The surface this binder covers lies on PaaD, a phenylacetic acid degradation protein from Micromonosporaceae. It runs from the amino-terminal tail across a short helix and along the exposed edge of a β-sheet, then reaches the end of another helix. The binder is a 125-residue nanobody.

Target sequence: MTAVVDPTCEALGIELEQVGAGRARLRMPATAQMANLHGTVHGGYLFLLADAAFAYACNSQGALAVAHSAQISFLRAAAVGDQLVAEAVQVERHGRSGVYDVTVTRHTGEVIAVFRGNTIFFATSS

Starting nanobody: QVQLQESGGGTVQPGGSLKLSCSAAPEFGYIIKGMGWFRQAPGQEREFVAGIRWSRGRTYYADSVKGRFTISRDNAMNAVYLQMNSVKAEDTAVYYCAAEAISIGGEFGAPEEYWGQGTQVTVSS

The predicted pose of the binder on its target:
Amino acid sequence: MTAVVDPTCEALGIELEQVGAGRARLRMPATAQMANLHGTVHGGYLFLLADAAFAYACNSQGALAVAHSAQISFLRAAAVGDQLVAEAVQVERHGRSGVYDVTVTRHTGEVIAVFRGNTIFFATSS
Amino acid sequence: QVQLQESGGGTVQPGGSLKLSCSAAPEFGYIIKGMGWFRQAPGQEREFVAGIRWSRGRTYYADSVKGRFTISRDNAMNAVYLQMNSVKAEDTAVYYCAAEAISIGGEFGAPEEYWGQGTQVTVSS
């Protein structure tokens, strides 16, 4: 992998804070461009942030993985100006299957959303 | 590990311009978070000059160079440039390229700093 920044993460201001050992921590500022008609952050941006954290976590262990399925539960509204943190952790890896949980919180500690992603790992020749 | 190579240093007259380049060659599994330039004049501590974050391309400048220097990166995001305009004698220094990068596949950890070998800029009449 070269030093190319993920264009989506770059465009949204997503910062990779920590990664490794099936874990990842990302931060995203909630901006006005992310707001819906009610002035709160669109759930799609929360899903995207969680999905990015999930991707870094599952790929942090050297094996090629692809997303199989994911689901999110929206628990609280996020507002413009929030600093959103997504922390992904591996729940289990068995055979070619992996399960990861991501919690999205805002800087004050409240849980905004919870996400579960499921991966399939490919056997790689190298 | 991220390997950095600076180029573009040399001698320039006061009031002139010079462009420094730095290319990055990260090993597999490294993500660059930002790059920048530091400088060190003889007998002085190394000081920050300019930096650019990979996320959204936000730029930062030391007060001493604001309005005169511009940091940018190429579209392939493997290099950064420092455009030095209206140079002054006090800009004479060795300029070091630096990168902040995080390793994927290792222990759970924060980004680390990597440094180039430096390129000399001399402002003289």
């Amino acid at each position: 992998m070269t030093a190319v920044v993920d264009p989506t993460c770059e465009a949204l201001g997503i910062e990779l804070e920590q990664v490794g050992a099936g874990r990842a921590r990302l931060r995203m500022p909630a901006t006005a461009q992310m707001a819906n008609l009610h002035g709160t952050v669109h759930g799609g941006y929360l899903f995207l942030l969680a999905d990015a954290a999930f991707a870094y976590a599952c790929n942090s262990q050297g094996a090629l993985a692809v997303a199989h399925s994911a689901q999110i539960s929206f628990l609280r509204a996020a507002a413009v100006g929030d600093q959103l943190v997504a922390e992904a952790v591996q729940v289990e890896r068995h055979g070619r299957s992996g399960v990861y949980d991501v919690t999205v919180t805002r800087h004050t500690g409240e849980v905004i959303a919870v996400f579960r992603g499921n991966t399939i790992f490919f056997a790689t020749s190298s | 590990q991220v390997q950095l190579q600076e180029s573009g240093g040399g001698t320039v007259q006061p009031g002139g311009s010079l462009k420094l380049s730095c290319s990055a060659a990260p090993e597999f599994g490294y993500i660059i978070k930002g790059m920048g330039w530091f400088r060190q004049a003889p007998g002085q501590e190394r000081e920050f000059v300019a930096g650019i974050r990979w996320s959204r391309g936000r730029t930062y400048y030391a007060d001493s160079v604001k309005g005169r220097f511009t940091i940018s990166r190429d579209n392939a995001m493997n290099a950064v440039y420092l455009q030095m305009n209206s140079v002054k004698a006090e800009d004479t220094a060795v300029y070091y390229c630096a990168a902040e990068a995080i390793s994927i596949g290792g222990e759970f950890g924060a980004p680390e700093e990597y440094w180039g070998q430096g390129t000399q800029v001399t402002v003289s009449s």

Numbering is sequential along each chain, with no antibody scheme applied. Every statement about binding rests on a prediction, and the structures too are computed rather than measured.

In the starting model, the binder's CDR1 loop lies by the target's tail. Binder Lys33 and Arg53 form salt bridges with target Glu15, and framework Arg73 forms one with target Glu10. CDR3 covers the stretch from target Leu16 to Ala24 and extends to target Tyr56 and Ser60. Each mutant is built on the best design so far, the current lead, and compared with it. All mutations are in the binder.

The predicted affinity conferred by Lys33→Gln in CDR1 and Arg56→Phe in CDR2 exceeds that of the starting design. Gln33 gives up the salt bridge to target Glu15 but keeps the hydrogen bond to the target's Leu16 backbone. Arg56 bonded to the backbone of target Ala11 and Leu12, whereas Phe56 lies against those residues and Gly13, Pro29 and Thr31, with a backbone hydrogen bond to target Glu10. A ring plausibly suits this largely nonpolar patch, though either mutation could supply the gain. Both are carried forward.

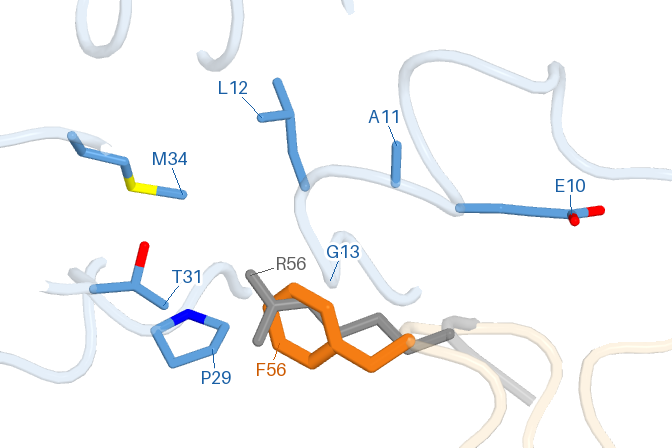
Arg56→Phe beside target Ala11, Leu12, Gly13, Pro29 and Thr31, with the old side chain gray, the new one orange and target residues blue. Dashes in these pictures mark polar contacts in a single prediction; some don't hold up in repeat predictions, and the text doesn't count them.

Computed for Gln33→Leu, Phe56→Arg and Thr59→Pro: much weaker binding to the target. Leucine has no polar tip to bond with the target's Leu16 backbone, and the restored Arg56 only grazes target Glu15, leaving the phenylalanine's patch behind. Position 59, in CDR2, makes no lasting contact as either residue. The lead is unchanged.

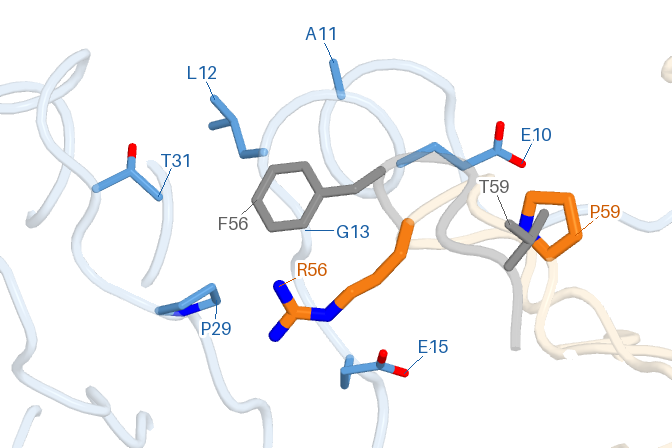
Phe56→Arg and Thr59→Pro, shown with target Glu10 to Gly13, Glu15, Pro29 and Thr31.

In the mutant with Phe28→Pro, Gln33→Asn and Ala110→Gly, the modelled interaction is weakened. CDR1 position 28 loses touch with target Met1, while CDR3 position 110 stays marginal. Asparagine keeps glutamine's amide but is a carbon shorter, and the bond to the target's Leu16 backbone disappears. This suggests that position 33 needs reach as well as polarity. The mutant is set aside.

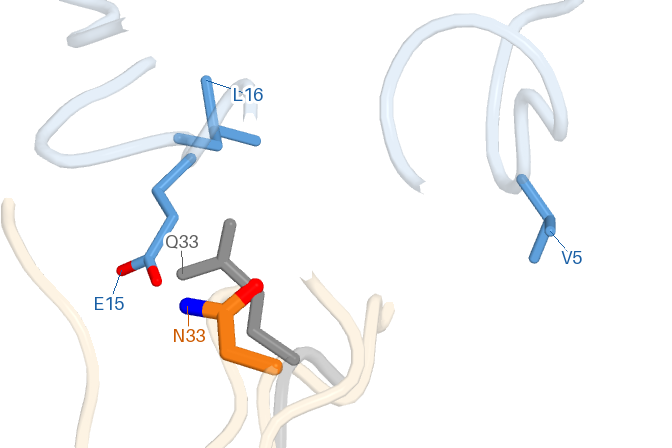
Gln33→Asn near target Val5, Glu15 and Leu16.

Carrying Ile102→Leu and Phe108→Trp, both in CDR3, the binder is predicted to interact far more weakly than the current lead. In the lead, Ile102 rests against target Leu16, Gln18 and Val19, and Phe108 spans target Gln18 to Gly20, Arg23 and Ala24. Both swaps look conservative, yet the mutant cannot be placed reliably on the target, so no new contacts can be read. Neither is kept.

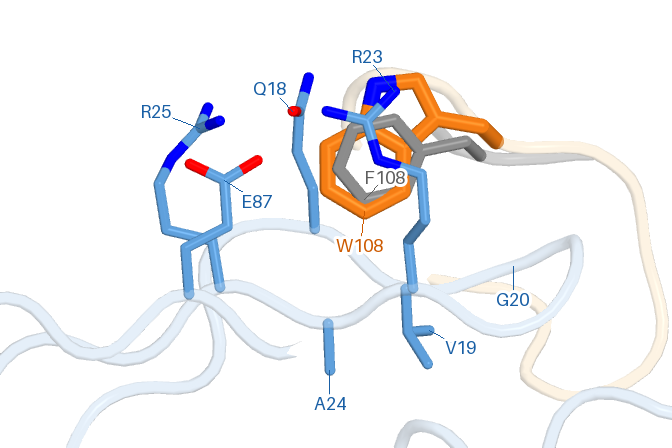
Phe108→Trp with target Gln18 to Gly20 and Arg23 to Arg25.

Ile32→Val in CDR1 with Glu107→Leu in CDR3 is a large predicted loss for binding. Ile32 has no persistent target contact in the lead, and Glu107 merely brushes target Val19 and Gly20. Such slight contacts do not explain the result, and the mutant's position is uncertain. The lead stands.

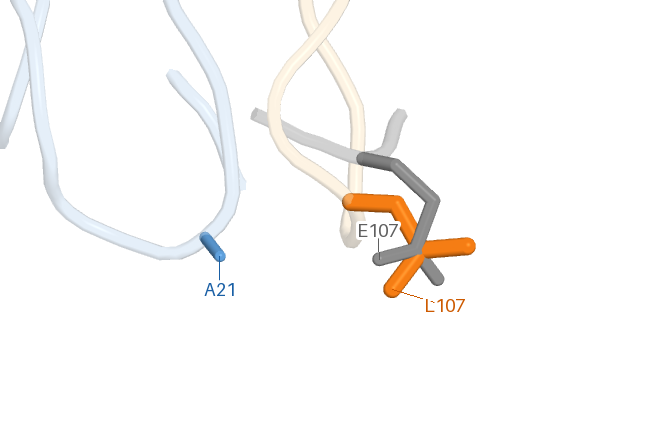
Glu107→Leu beside target Ala21.

Trp54→His in CDR2 with Gly106→Tyr in CDR3 is computed to be strongly unfavorable for binding, and yields no dependable model. In the lead, Trp54 leans on target Glu10, and Gly106 makes a backbone hydrogen bond with target Ala21. Histidine offers less surface, and tyrosine may crowd a close backbone approach. Both are dropped.

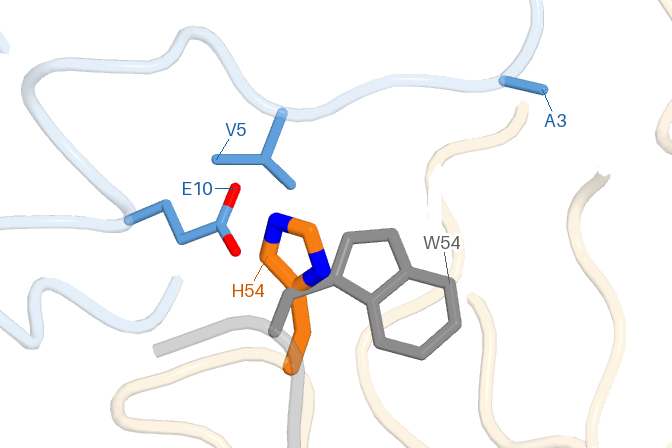
Trp54→His with target Ala3, Val5 and Glu10.

The expected affinity with Ile31→Trp in CDR1 and Pro111→Leu in CDR3 trails that of the current lead by a wide margin. Ile31 touches target Tyr56, while Pro111 only skims target Leu16 and Glu17. The mutant's placement is unresolved, but an oversized ring or the loss of proline's rigidity could be responsible. The lead remains.

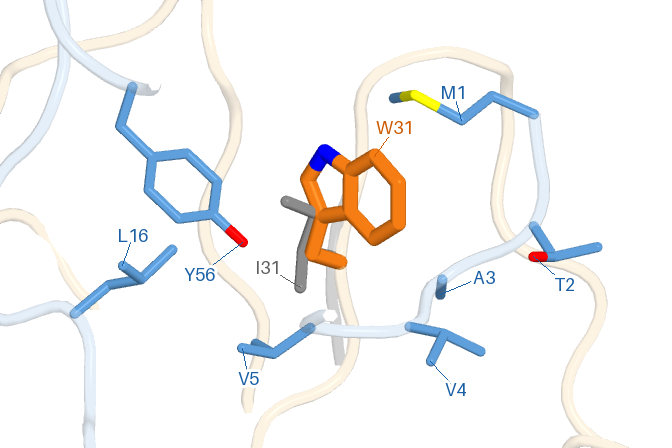
Ile31→Trp, laid onto the earlier design's pose, with target Val4, Val5, Leu16 and Tyr56.

Computed for Gln33→Val and Ile102→Leu: much weaker binding, with no trustworthy arrangement of the complex. Valine cannot replace glutamine's side-chain hydrogen bond to target Leu16, and leucine moves the branch point of the side chain covering target Leu16, Gln18 and Val19. Leu102 has now appeared in two poor mutants, though never alone. This pair is discarded.

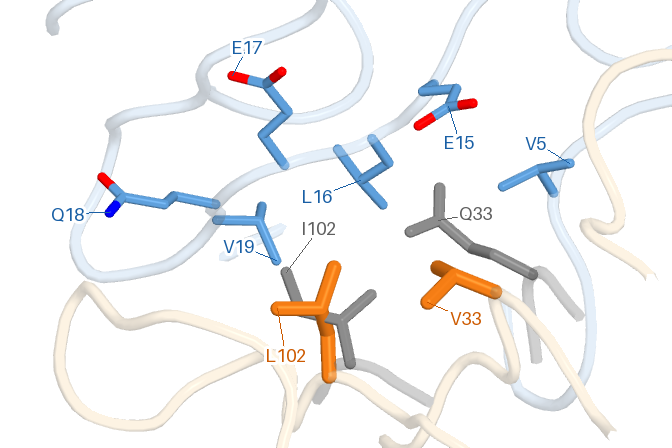
Gln33→Val and Ile102→Leu along target Glu15 to Val19.

In the mutant with Gly105→Thr, Phe108→Trp and Ala110→Gly, all in CDR3, the predicted interaction is strengthened. Trp108 keeps the phenylalanine's contacts, extends to target Arg25 and hydrogen-bonds to target Gln18, as an indole NH can and a phenyl ring cannot. Thr105 settles against target Ser60, which glycine hardly reached, and Gly110 stays peripheral. Binder Gly106 also gains a backbone bond to that serine. Credit cannot be divided, but tryptophan is evidently acceptable here, which points to Leu102 as the earlier problem. This becomes the current lead.

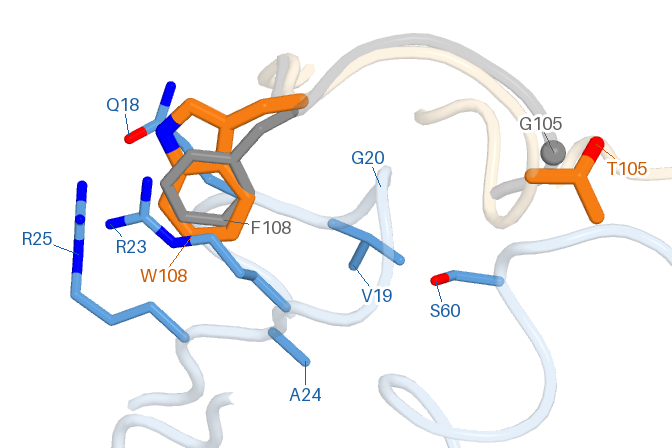
Phe108→Trp and Gly105→Thr with target Gln18 to Gly20, Arg23 to Arg25 and Ser60.

Carrying Ser55→Gly in CDR2 and Ile102→Pro, the binder forms a far weaker predicted interaction than the current lead and has no clear placement. Glycine removes the hydroxyl of Ser55, which hydrogen-bonds to target Glu15. Proline constrains the backbone and probably cannot cover target Leu16, Gln18 and Val19 as isoleucine does. Neither is retained.

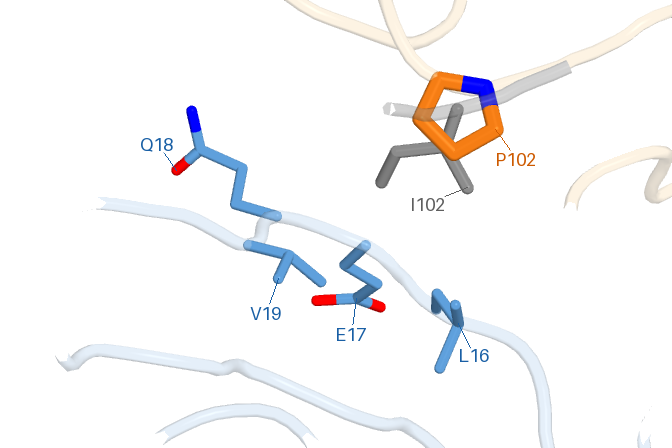
Ile102→Pro, superimposed on the earlier design's pose, beside target Leu16 to Val19.

The CDR3 combination Ile104→Asn, Gly106→Asp and Glu107→Pro is a large computed loss for binding. In the lead, Ile104 makes a nonpolar contact with target Tyr56, Gly106 bonds to the backbone of target Ala21 and Ser60, and Glu107 is marginal. With no reliable model, we can only infer that a polar residue at 104 or a reshaped loop is costly. The lead holds.

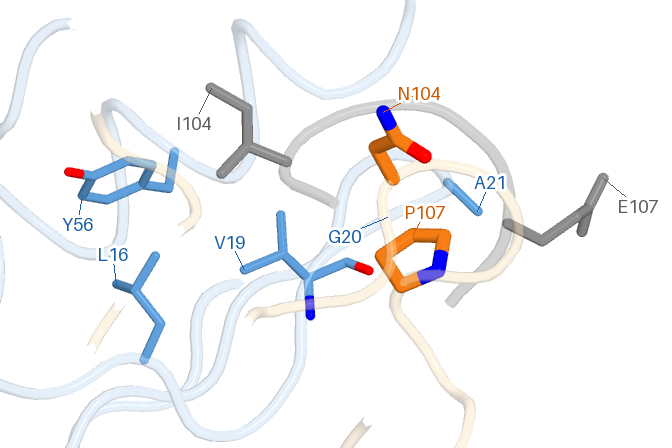
Ile104→Asn and Glu107→Pro, overlaid on the earlier design's pose, with target Val19 to Ala21 and Tyr56.

Phe28→Arg with Gly29→Asn, both in CDR1, is predicted to be favorable for binding. Position 28 trades a glancing contact with target Thr2 for one with target Val4, and position 29 has no stable contact before or after. The contacts do not account for the gain. Both mutations enter the current lead.

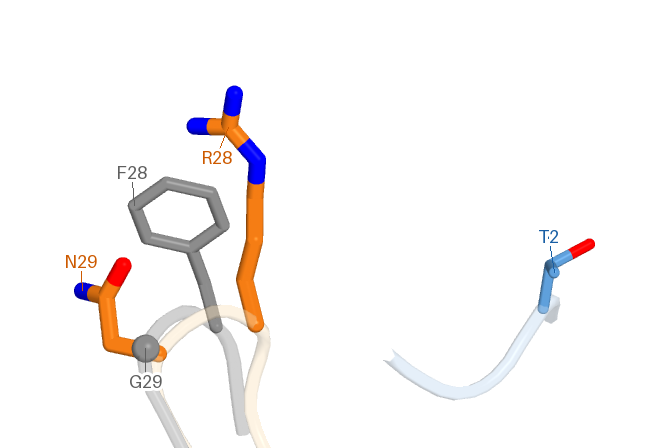
Phe28→Arg and Gly29→Asn near target Thr2.

The modelled affinity conferred by Gln33→Tyr, Ser55→Asn and Pro111→Tyr falls far below that of the current lead, and the binder's position becomes uncertain. Gln33 and Ser55 both sit against target Glu15, so larger side chains may crowd it and disturb their hydrogen bonds. Pro111 has little target contact to lose. All three are rejected.

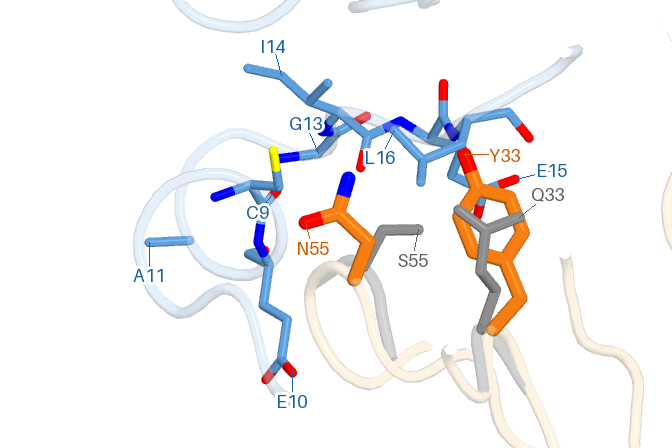
Gln33→Tyr and Ser55→Asn, placed on the earlier design's pose, around target Gly13 to Leu16.

Computed for Ile31→Leu and Gly106→Asp: weaker binding to the target. Leu31 still touches target Val4 but exchanges target Tyr56 for Leu16. Asp106 keeps both backbone hydrogen bonds, so glycine is not essential for making them, although neighboring Thr105 loses its contact with target Ser60. Either shift could be the cost, and the lead is unchanged.

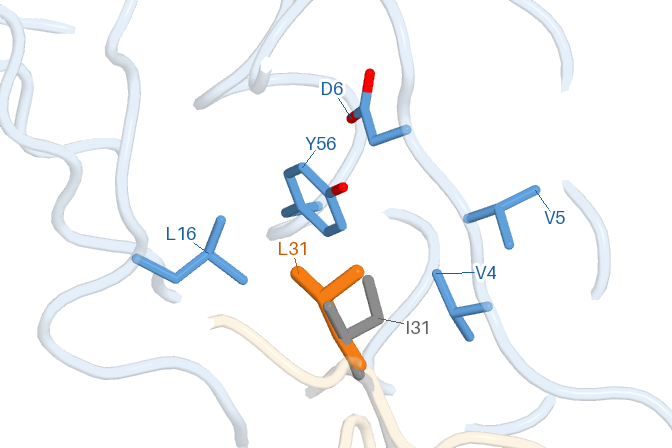
Ile31→Leu among target Val4, Leu16 and Tyr56.

In the mutant with Gln33→Trp and Gly110→Arg, the predicted interaction is greatly weakened, and no convincing complex emerges. Tryptophan puts a rigid double ring where slender glutamine reaches the target's Leu16 backbone. Arginine adds bulk where Gly110 just skirts target Glu17 and Gln18. Crowding is plausible at either site, and neither mutation is kept.

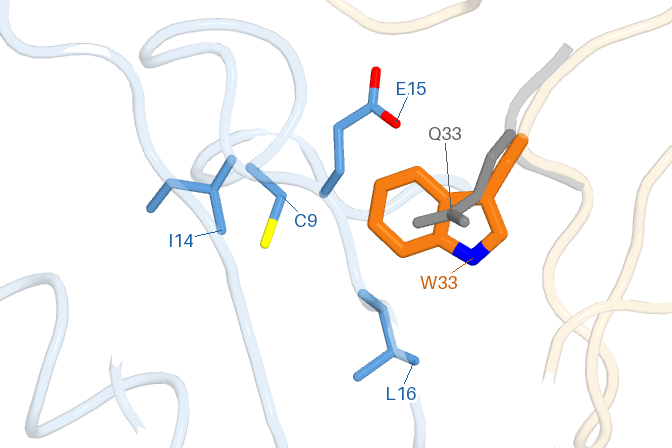
Gln33→Trp beside target Ile14, Glu15 and Leu16.

Carrying Thr105→Ile, Trp108→Phe and Gly109→Ile in CDR3, the binder is expected to bind far more weakly than the current lead. Ile105 keeps target Ser60 and adds Gly62. Phe108, however, loses the hydrogen bond to target Gln18 and contact with Gly20 and Arg25, and Ile109 loses glycine's backbone bond to target Val19. Since earlier leads accommodate Phe108, position 109 is a reasonable suspect. The lead stays.

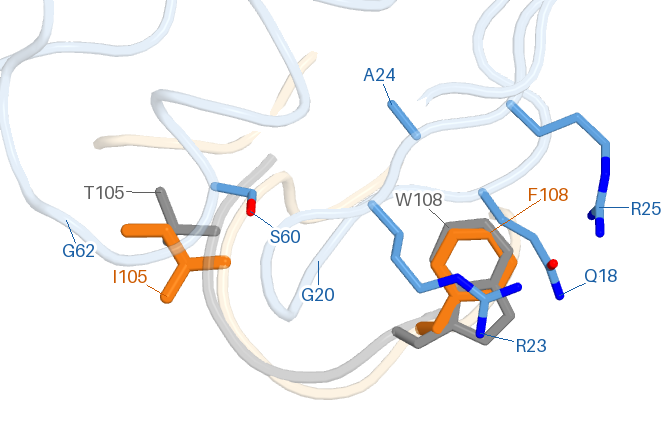
Trp108→Phe and Thr105→Ile with target Gln18, Gly20, Arg25, Ser60 and Gly62.

The set Tyr30→Trp, Ile31→Phe and Gly109→Ile is a large predicted loss for binding. In the lead's CDR1, Tyr30 brushes target Val4, and Ile31 touches target Val4 and Tyr56. Larger rings may fit poorly there, and Ile109 may again disturb the bond to target Val19, but the model is too uncertain to tell. None is adopted.

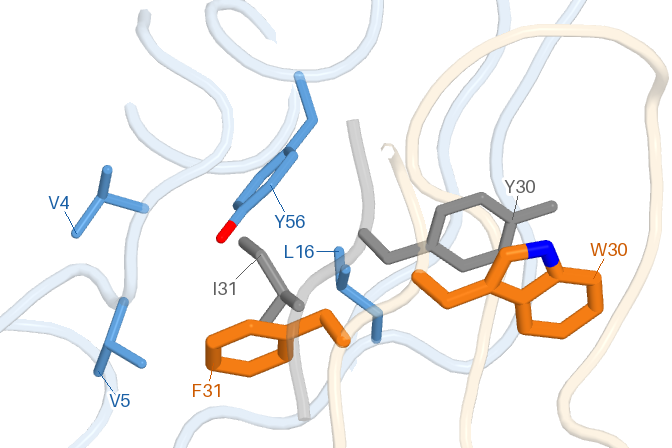
Tyr30→Trp and Ile31→Phe with target Val4, Val5, Leu16 and Tyr56.

Gly109→Val with Gly110→Thr is computed to be strongly unfavorable for binding. Val109 preserves the backbone bond to target Val19, and Thr110 gains contact with target Gln18. Elsewhere, binder Ile31, Ile104 and Thr105 lose their contacts with target Val4, Tyr56 and Ser60, respectively. Branched residues here may shift the loop, so a local bond can survive while the wider fit suffers. The lead is retained.

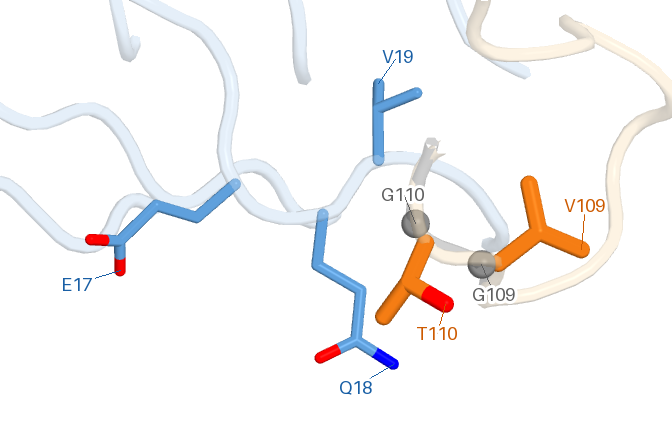
Gly109→Val and Gly110→Thr along target Glu17, Gln18 and Val19.

The best design overall combines Phe28→Arg, Gly29→Asn, Lys33→Gln, Arg56→Phe, Gly105→Thr, Phe108→Trp and Ala110→Gly. It is predicted to bind far better than the starting nanobody, with a confidently modelled interface.

Final nanobody: QVQLQESGGGTVQPGGSLKLSCSAAPERNYIIQGMGWFRQAPGQEREFVAGIRWSFGRTYYADSVKGRFTISRDNAMNAVYLQMNSVKAEDTAVYYCAAEAISITGEWGGPEEYWGQGTQVTVSS

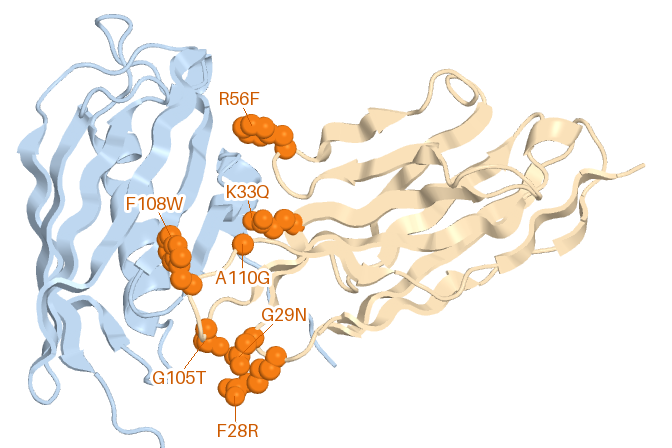
The whole final complex, with the target pale blue, the binder pale orange and side chains that differ from the start as orange spheres.

What does this target want from a binder? Along its exposed strand, the predictions favor a slender hydrogen-bond donor at binder position 33, preferably glutamine, reaching the target's Leu16 backbone. They also favor Ile102 over target Leu16 to Val19, and Trp108 spread from target Gln18 to Arg25. On the short helix they favor aromatic Phe56, with Trp54 alongside. Binder Ile31 and Ile104 supply nonpolar contact with target Tyr56, and Thr105 meets target Ser60. Polar support comes from binder Arg53 and Ser55 at target Glu15, and Arg73 at target Glu10. Binder Glu100 sits near the like-charged target Glu15, a possible repulsion that remains untested.

The predictions also favor glycines at binder positions 106, 109 and 110, where CDR3 runs close to the target and makes backbone bonds. They argue against short, nonpolar or aromatic replacements at 33, larger rings at 31, branched residues at 109, and even a change as mild as leucine at 102. Because every mutant combines mutations, these preferences are inferences from groups of changes.